# Side-chain swaps in a minibinder against an IPExxxVDY family protein

The site on this bacterial IPExxxVDY family protein posed a mixed chemical problem. Much of it lay in loops, with acidic, basic, aromatic and aliphatic side chains sharing one surface. A binder had to cover nonpolar groups while compensating any charges that it stripped of water.

Target sequence: MELDYIANINGHDENLVRLYNFNKAEAIKFRNLLKETIIEKRQKLDLSEVDFIEPRNCNLIFGLFKSDEGILTKDNETFFCILTLSGFETMLKLIAPFCEKETRSYQYLYDIDNPTDLLFCPSATSYEE

Starting minibinder, 91 residues: GLSVRELLEKLVKELSGAKTEKEAYRIMKRYLMAIFRAFNRENGKTDGLISEEDEKKVVAIVKKFLKENKGVFKGVSLETAMDAAEAVFPL

Structure prediction before any mutation:
Amino acid sequence: MELDYIANINGHDENLVRLYNFNKAEAIKFRNLLKETIIEKRQKLDLSEVDFIEPRNCNLIFGLFKSDEGILTKDNETFFCILTLSGFETMLKLIAPFCEKETRSYQYLYDIDNPTDLLFCPSATSYEE
Amino acid sequence: GLSVRELLEKLVKELSGAKTEKEAYRIMKRYLMAIFRAFNRENGKTDGLISEEDEKKVVAIVKKFLKENKGVFKGVSLETAMDAAEAVFPL
């Protein structure tokens, strides 16, 4: 599973943070980790500490908050995905199909009016070239 | 939830008030996501995942409806609205 950030992907000031290039087994590991860390333990999840996730040009940290903010950053290098408990519960439901079968389809992991989207895309590759 | 047809009608109504390409894109992104969910529901697809085939079908449906309603575009052109529809899906 790889992690990257792509600025201005479509010429409309939209940015992407992607979790990509993964199989069903890695989707299951990620779902279990997110559920255990955020939902059960109420702790932040720093993806730089996860051994099956390879950061390419950024880091991503998941954190609980009182409102669904989406992805925030101060430096375009470290990103914070800040959601409510309900927001993360919805994210787990959006991940669930990737845990049930291998697929080439993708999904947005939240639906917030924020200039940065979070994509979960198993068959995607590096955007270089 | 609303049907694909009902969402298409709402999309055209909101686009008629759009003044800029950026406004048209924001409206299009919101409505294409809703139309995509309605399209999946009407075709018995329950996983909610986005495939390239279904993206192309939804974009084609939206572009056809925009052409059939071209008389409502005042602030942005039909071409701008159709370009926005093609730009929503990043992959």

Every structure and binding outcome here came from computation rather than experiment. Each step was made on the current lead, meaning the best design so far, and compared with it.

## Step 1: Tyr25Ser/Arg26Tyr

With Tyr25Ser/Arg26Tyr, predicted binding weakened sharply. On binder helix 2, Tyr25 had rested against target His12 and Glu14, while Arg26 formed salt bridges with target Glu14 and Asp113. Losing that packing, the charge or both may have been responsible, but the variant could not be placed reliably.

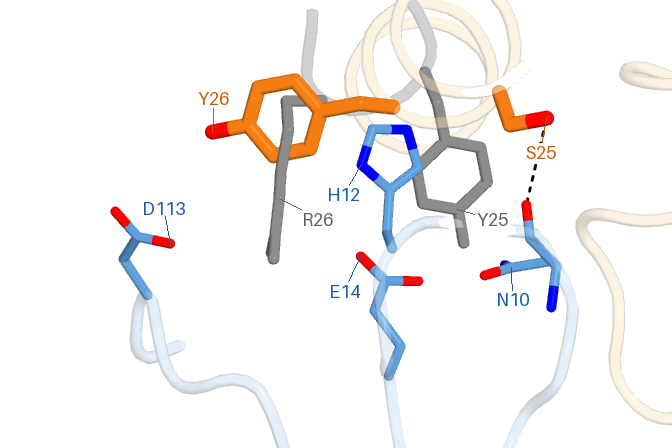
Tyr25Ser/Arg26Tyr near target Asn10, His12, Glu14 and Asp113, with old side chains gray, new ones orange and target residues blue. These views use one predicted model apiece and draw its polar contacts as dashes; the text counts only contacts that most of the models share.

## Step 2: Arg26Phe/Gly48Lys

Arg26Phe/Gly48Lys disfavored binding in the model. Phenylalanine could not replace the arginine's salt bridges, and lysine added bulk where the binder's loop backbone had hydrogen-bonded to target Gln107. No dependable complex emerged to show which mattered.

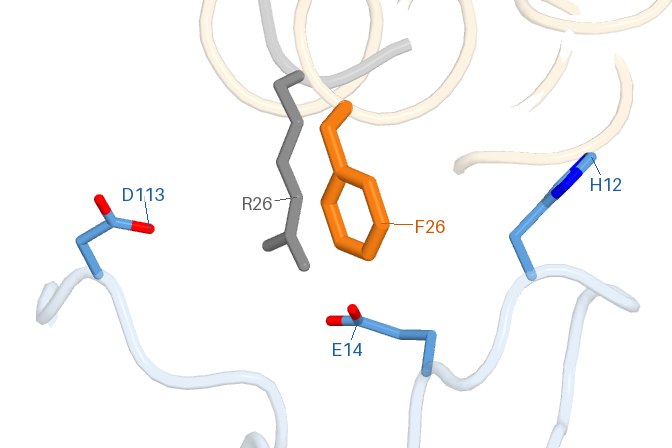
Arg26Phe beside target His12, Glu14 and Asp113.

## Step 3: Lys22Met/Arg37Glu

The Lys22Met/Arg37Glu variant was predicted to lose affinity. Binder Lys22 and Arg37, on helix 2, had paired with target Asp13 and Asp111 respectively. Met22 leaned on target His12 instead, and Glu37 found no lasting partner. These acidic loops probably preferred positive neighbors.

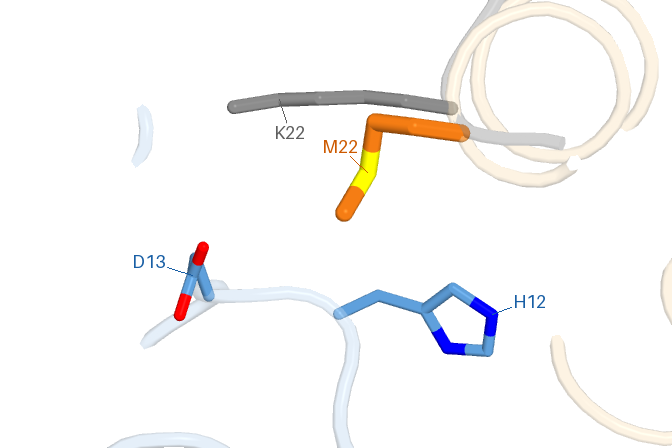
Lys22Met with target His12 and Asp13.

## Step 4: Glu52Phe/Glu55Ser

For Glu52Phe/Glu55Ser, the computed binding call improved, and this variant became the current lead. On binder helix 3, Glu55 had touched and hydrogen-bonded to target Tyr106, whereas Glu52 and both new residues lacked stable contacts. Binder Ala87 gained packing against target Asn10. The contacts did not readily explain the gain, though shedding negative charge near an acidic target may have helped.

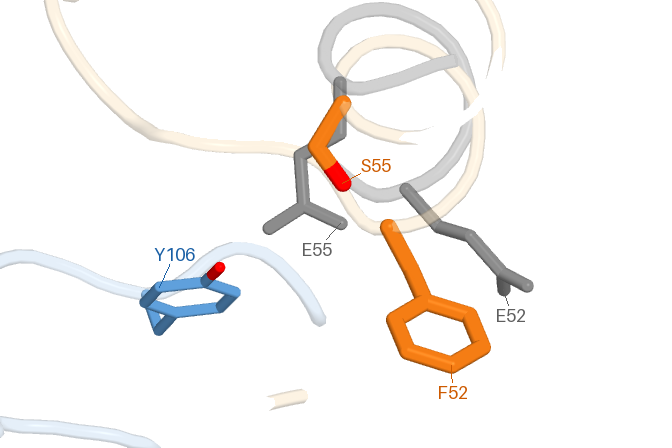
Glu52Phe/Glu55Ser and target Tyr106.

## Step 5: Ser51Leu/Leu91Ile

Ser51Leu/Leu91Ile strongly disfavored predicted binding. In the binder's loop, Leu51 settled against target Ser105, which serine had only grazed. At the binder's C-terminus, Leu91 had reached target Tyr106, Leu119 and Cys121, but Ile91 kept only Tyr106. Isoleucine branches closer to the backbone and may have fitted this patch poorly.

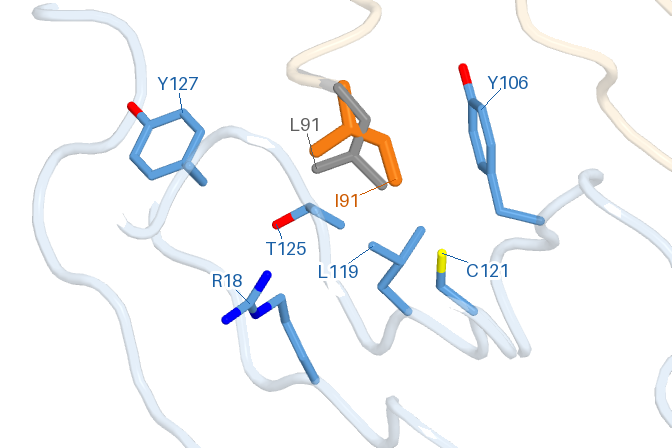
Leu91Ile among target residues including Tyr106, Leu119 and Cys121.

## Step 6: Asp47Val/Leu91Phe

The Asp47Val/Leu91Phe variant was expected to lose much affinity. Valine removed the binder loop's salt bridge to target Lys101. Binder Phe91 left the leucine's patch and merely brushed target Ser126 and Tyr127. Either loss could have contributed.

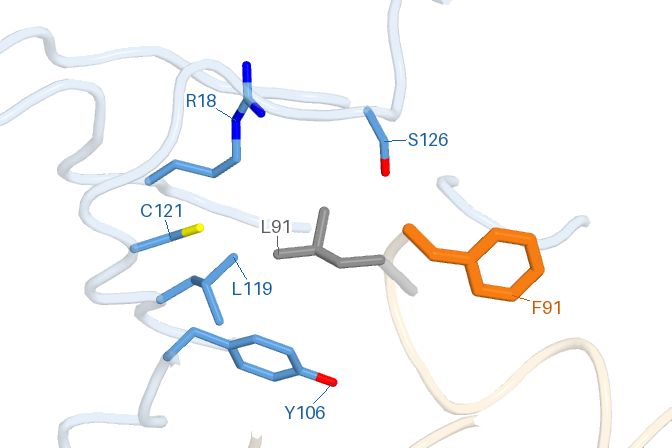
Leu91Phe with target Arg18, Tyr106, Leu119, Cys121 and Ser126.

## Step 7: Lys29Met/Asp47Glu

With Lys29Met/Asp47Glu, modelled binding fell far below the current lead's. Lys29, on binder helix 2, had bridged target Glu14 and Asp117, which uncharged methionine could not do. Glu47 kept the charge that had paired with target Lys101, on a longer arm. The new contacts were unknown, because the binding arrangement was uncertain.

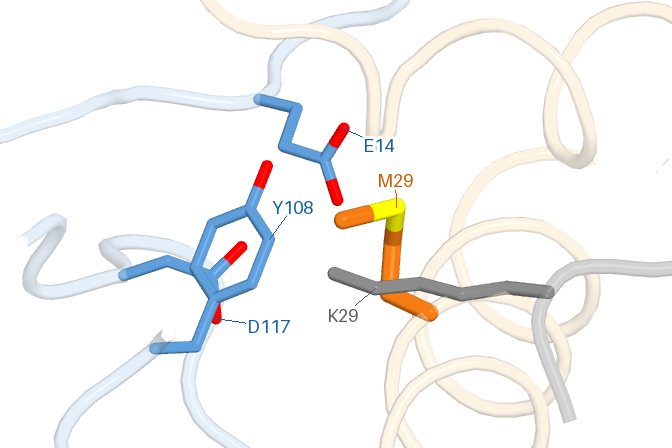
Lys29Met near target Glu14, Tyr108 and Asp117.

## Step 8: Leu49Asn

Leu49Asn, in the binder's loop, heavily disfavored computed binding. Leucine had nestled against target Pro97, Phe98, Thr103 and Ser105. Asparagine lost Thr103 and added a hydrogen bond to Ser105, while binder Asp47 lost its bridge to target Lys101. The new bond apparently could not pay for putting a polar amide against nonpolar rings.

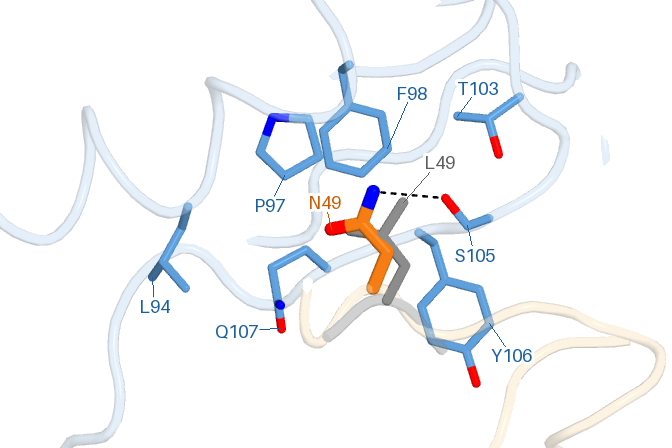
Leu49Asn amid target residues including Pro97, Phe98, Thr103 and Ser105.

## Step 9: Pro90Trp

The Pro90Trp variant was predicted to keep roughly the current lead's affinity and was not adopted. In the binder's tail, proline had touched target Ile9, and tryptophan met target Leu16 instead. One nonpolar contact seemed to stand in for another.

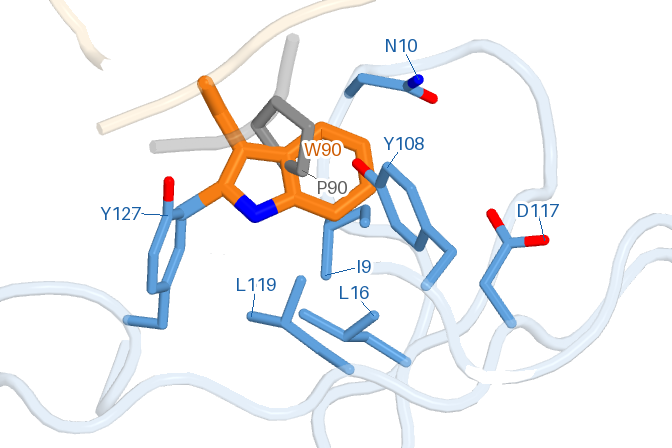
Pro90Trp with target residues including Ile9, Leu16 and Tyr108.

## Step 10: Leu49Val/Pro90Ile

For Leu49Val/Pro90Ile, the computed binding call weakened. The shorter binder Val49 missed target Thr103, and the bridge from binder Asp47 to target Lys101 again disappeared. Binder Ile90 traded target Ile9 for Tyr106, Leu119 and Tyr127, with a backbone hydrogen bond to Tyr106. The loop's losses may have outweighed the tail's new contacts.

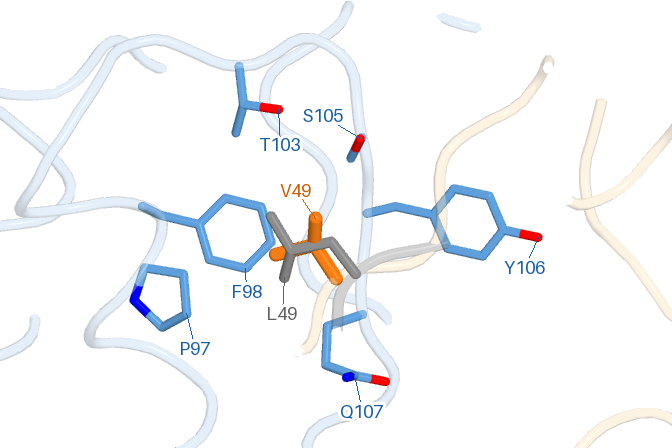
Leu49Val facing target residues including Pro97, Phe98 and Thr103.

## Step 11: Leu32Arg/Asp83Ser

The Leu32Arg/Asp83Ser variant gained predicted affinity, and both swaps were carried forward. Leu32, on binder helix 2, had no regular partner, but Arg32 lay against target Tyr108 and formed a salt bridge with target Asp117. Position 83, on binder helix 4, made no persistent contact before or after. Binder Glu21, Lys29 and Met33 also picked up target His12, Asn114 and Asp111 respectively. Arginine's reach and charge offered the likelier explanation, although neither swap was tested alone.

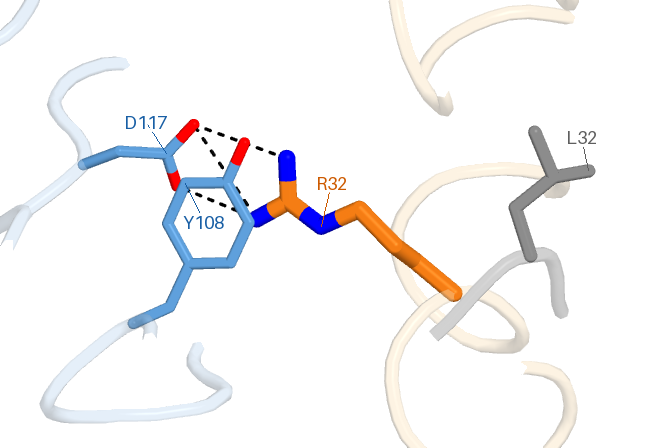
Leu32Arg by target Tyr108 and Asp117, with the old binder overlaid on the new pose.

## Step 12: Glu21Ser/Leu91Met

Glu21Ser/Leu91Met greatly disfavored modelled binding. On binder helix 2, Ser21 scarcely reached target His12, where glutamate had packed. Flexible Met91 held neither of leucine's partners, target Tyr106 and Leu119, and binder Ile50 lost target Tyr108. New contacts from binder Ser55 and Pro90 evidently did not compensate.

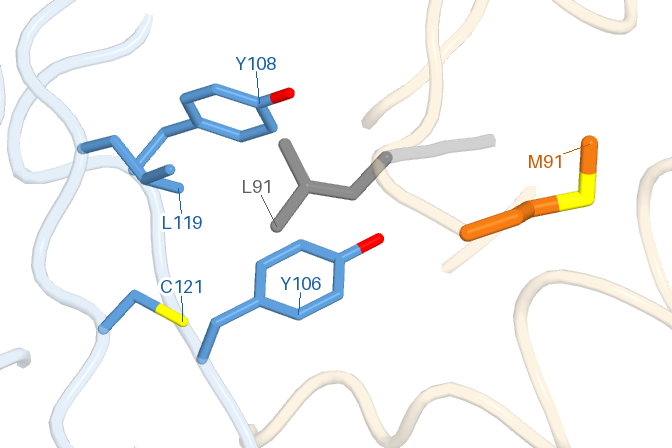
Leu91Met near target Tyr106, Tyr108, Leu119 and Cys121.

## Step 13: Lys29Gln/Asp47Ser

With Lys29Gln/Asp47Ser, predicted binding dropped steeply. Binder Lys29 had bridged target Glu14 and Asp117 and hydrogen-bonded to the backbone of target Asn114, whereas glutamine only skimmed them. Binder Ser47 let go of target Lys101, and binder Ile50 and Leu91 lost packing too. The charge pairs may have helped to seat the wider interface.

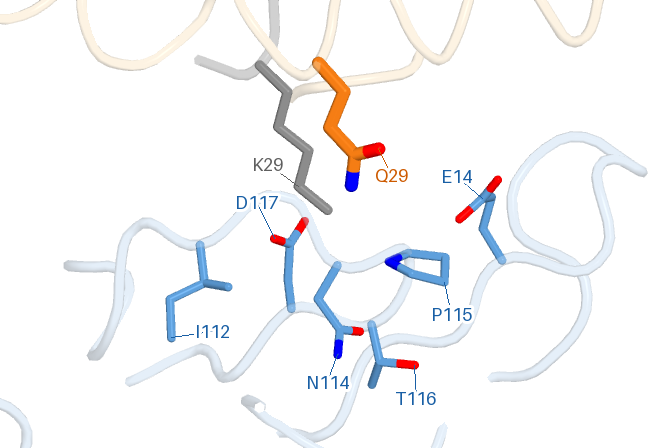
Lys29Gln among target residues including Glu14, Asn114 and Asp117.

## Step 14: Ile50His

Ile50His, in the binder's loop, was computed to disfavor binding. Histidine kept the packing and backbone hydrogen bond with target Tyr106, but exchanged contact with target Tyr108 for a hydrogen bond to target Gln107. Binder Leu91 also came off target Tyr106 and Leu119. As in step 8, a polar bond seemed a poor trade for nonpolar fit.

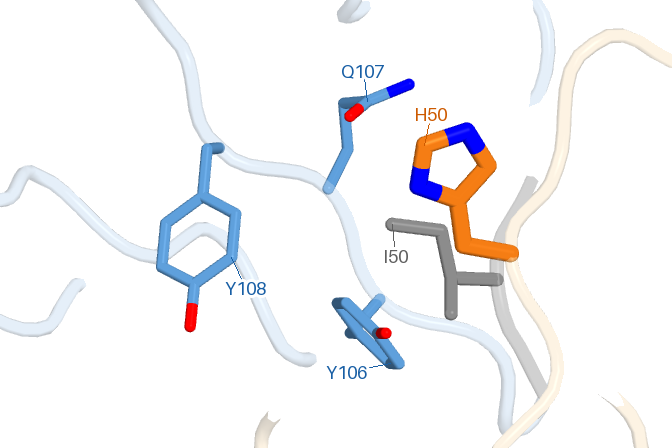
Ile50His alongside target Tyr106, Gln107 and Tyr108.

## Step 15: Pro90Ser

The Pro90Ser variant was predicted to gain affinity and became the current lead. Binder Pro90 had no stable contact by this stage, and serine only grazed target Tyr106. Elsewhere, binder Arg30 met target Asp113, and binder Ser55 hydrogen-bonded to target Tyr106. Both contacts had also appeared in step 13, so they did not guarantee a gain. A small, flexible residue may have let the tail settle in a way that tryptophan had not.

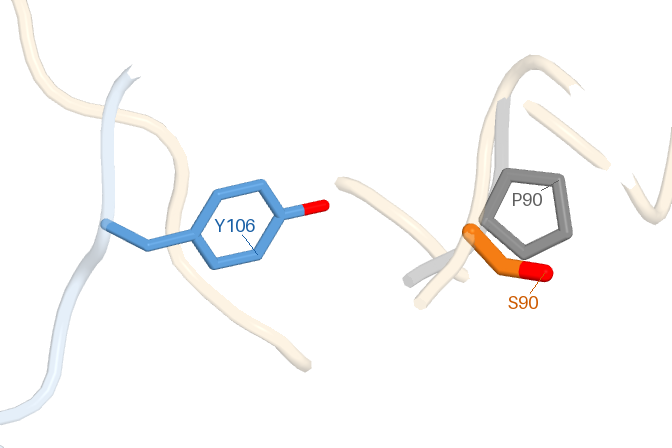
Pro90Ser next to target Tyr106.

## Step 16: Ser55Met

For Ser55Met, the computed binding call was essentially unchanged, so serine stayed. This position on binder helix 3 went from hydrogen-bonding with target Tyr106 to packing against it, apparently an even exchange.

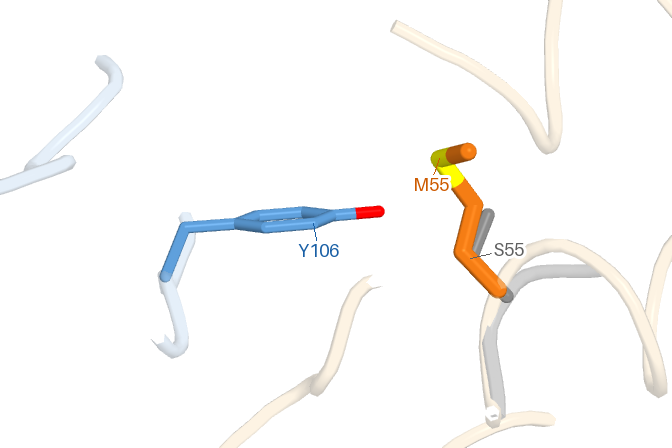
Ser55Met and target Tyr106.

## Step 17: Glu21Asn/Gly48Ser

Glu21Asn/Gly48Ser had a roughly neutral influence on predicted binding and was not kept. Binder Glu21 had packed against and hydrogen-bonded to target His12, which asparagine hardly reached. Binder Ser48 preserved glycine's backbone hydrogen bond to target Gln107, and binder Asp47 gained contact with target Pro97. This tolerance at position 21 hinted that Leu91Met had been the costlier swap in step 12.

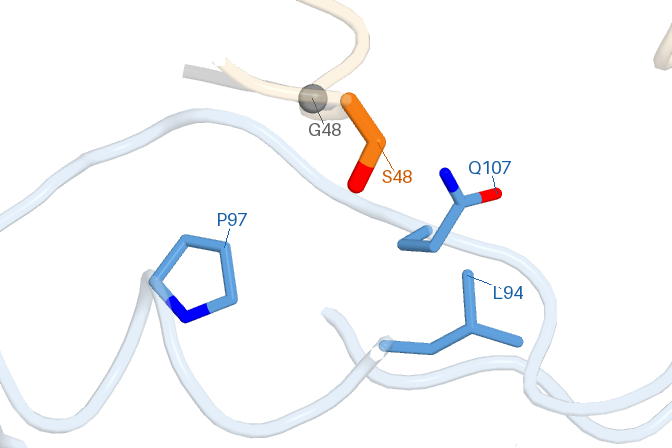
Gly48Ser near target Leu94, Pro97 and Gln107.

## Leu32Arg/Glu52Phe/Glu55Ser/Asp83Ser/Pro90Ser

The best design came from step 15 and combined these swaps. Its predicted binding was far better than the start's, and its interface was modelled with confidence. Binder Phe52, initially without a partner, now rested on target Tyr106 and Cys121.

Final sequence: GLSVRELLEKLVKELSGAKTEKEAYRIMKRYRMAIFRAFNRENGKTDGLISFEDSKKVVAIVKKFLKENKGVFKGVSLETAMSAAEAVFSL

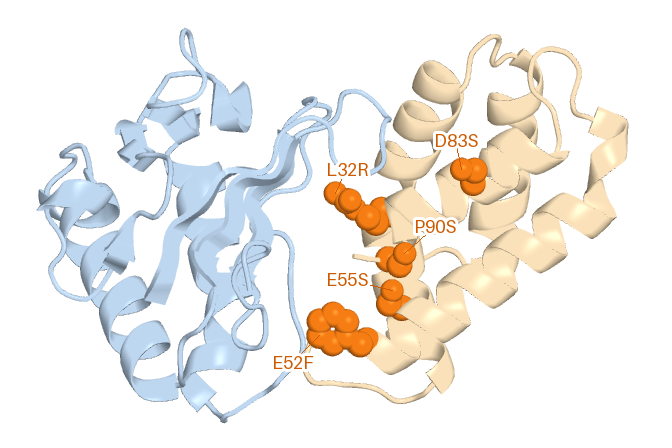
The final complex, with the target pale blue, the binder pale orange and side chains that differ from the start as orange spheres.

## What the target wanted

The predictions favored a positive face on binder helix 2, with Lys22, Arg26, Lys29 and Arg32 meeting target Asp13, Glu14, Asp113 and Asp117, and binder Tyr25 covering target His12. In the binder's loop, they favored Asp47 opposite target Lys101, leucine at 49 against target Pro97 and Phe98, and isoleucine at 50 along target Tyr106 and Tyr108. The preferred tail had a small serine at 90 and leucine at 91, reaching target Tyr106 and Leu119. Binder positions 21, 48 and 55 tolerated some variation.

The clearest thing to avoid was a polar side chain at binder position 49 or 50. Evidence from paired swaps also argued against removing helix 2's positive charges, altering Asp47 or replacing Leu91, even with another hydrophobic residue.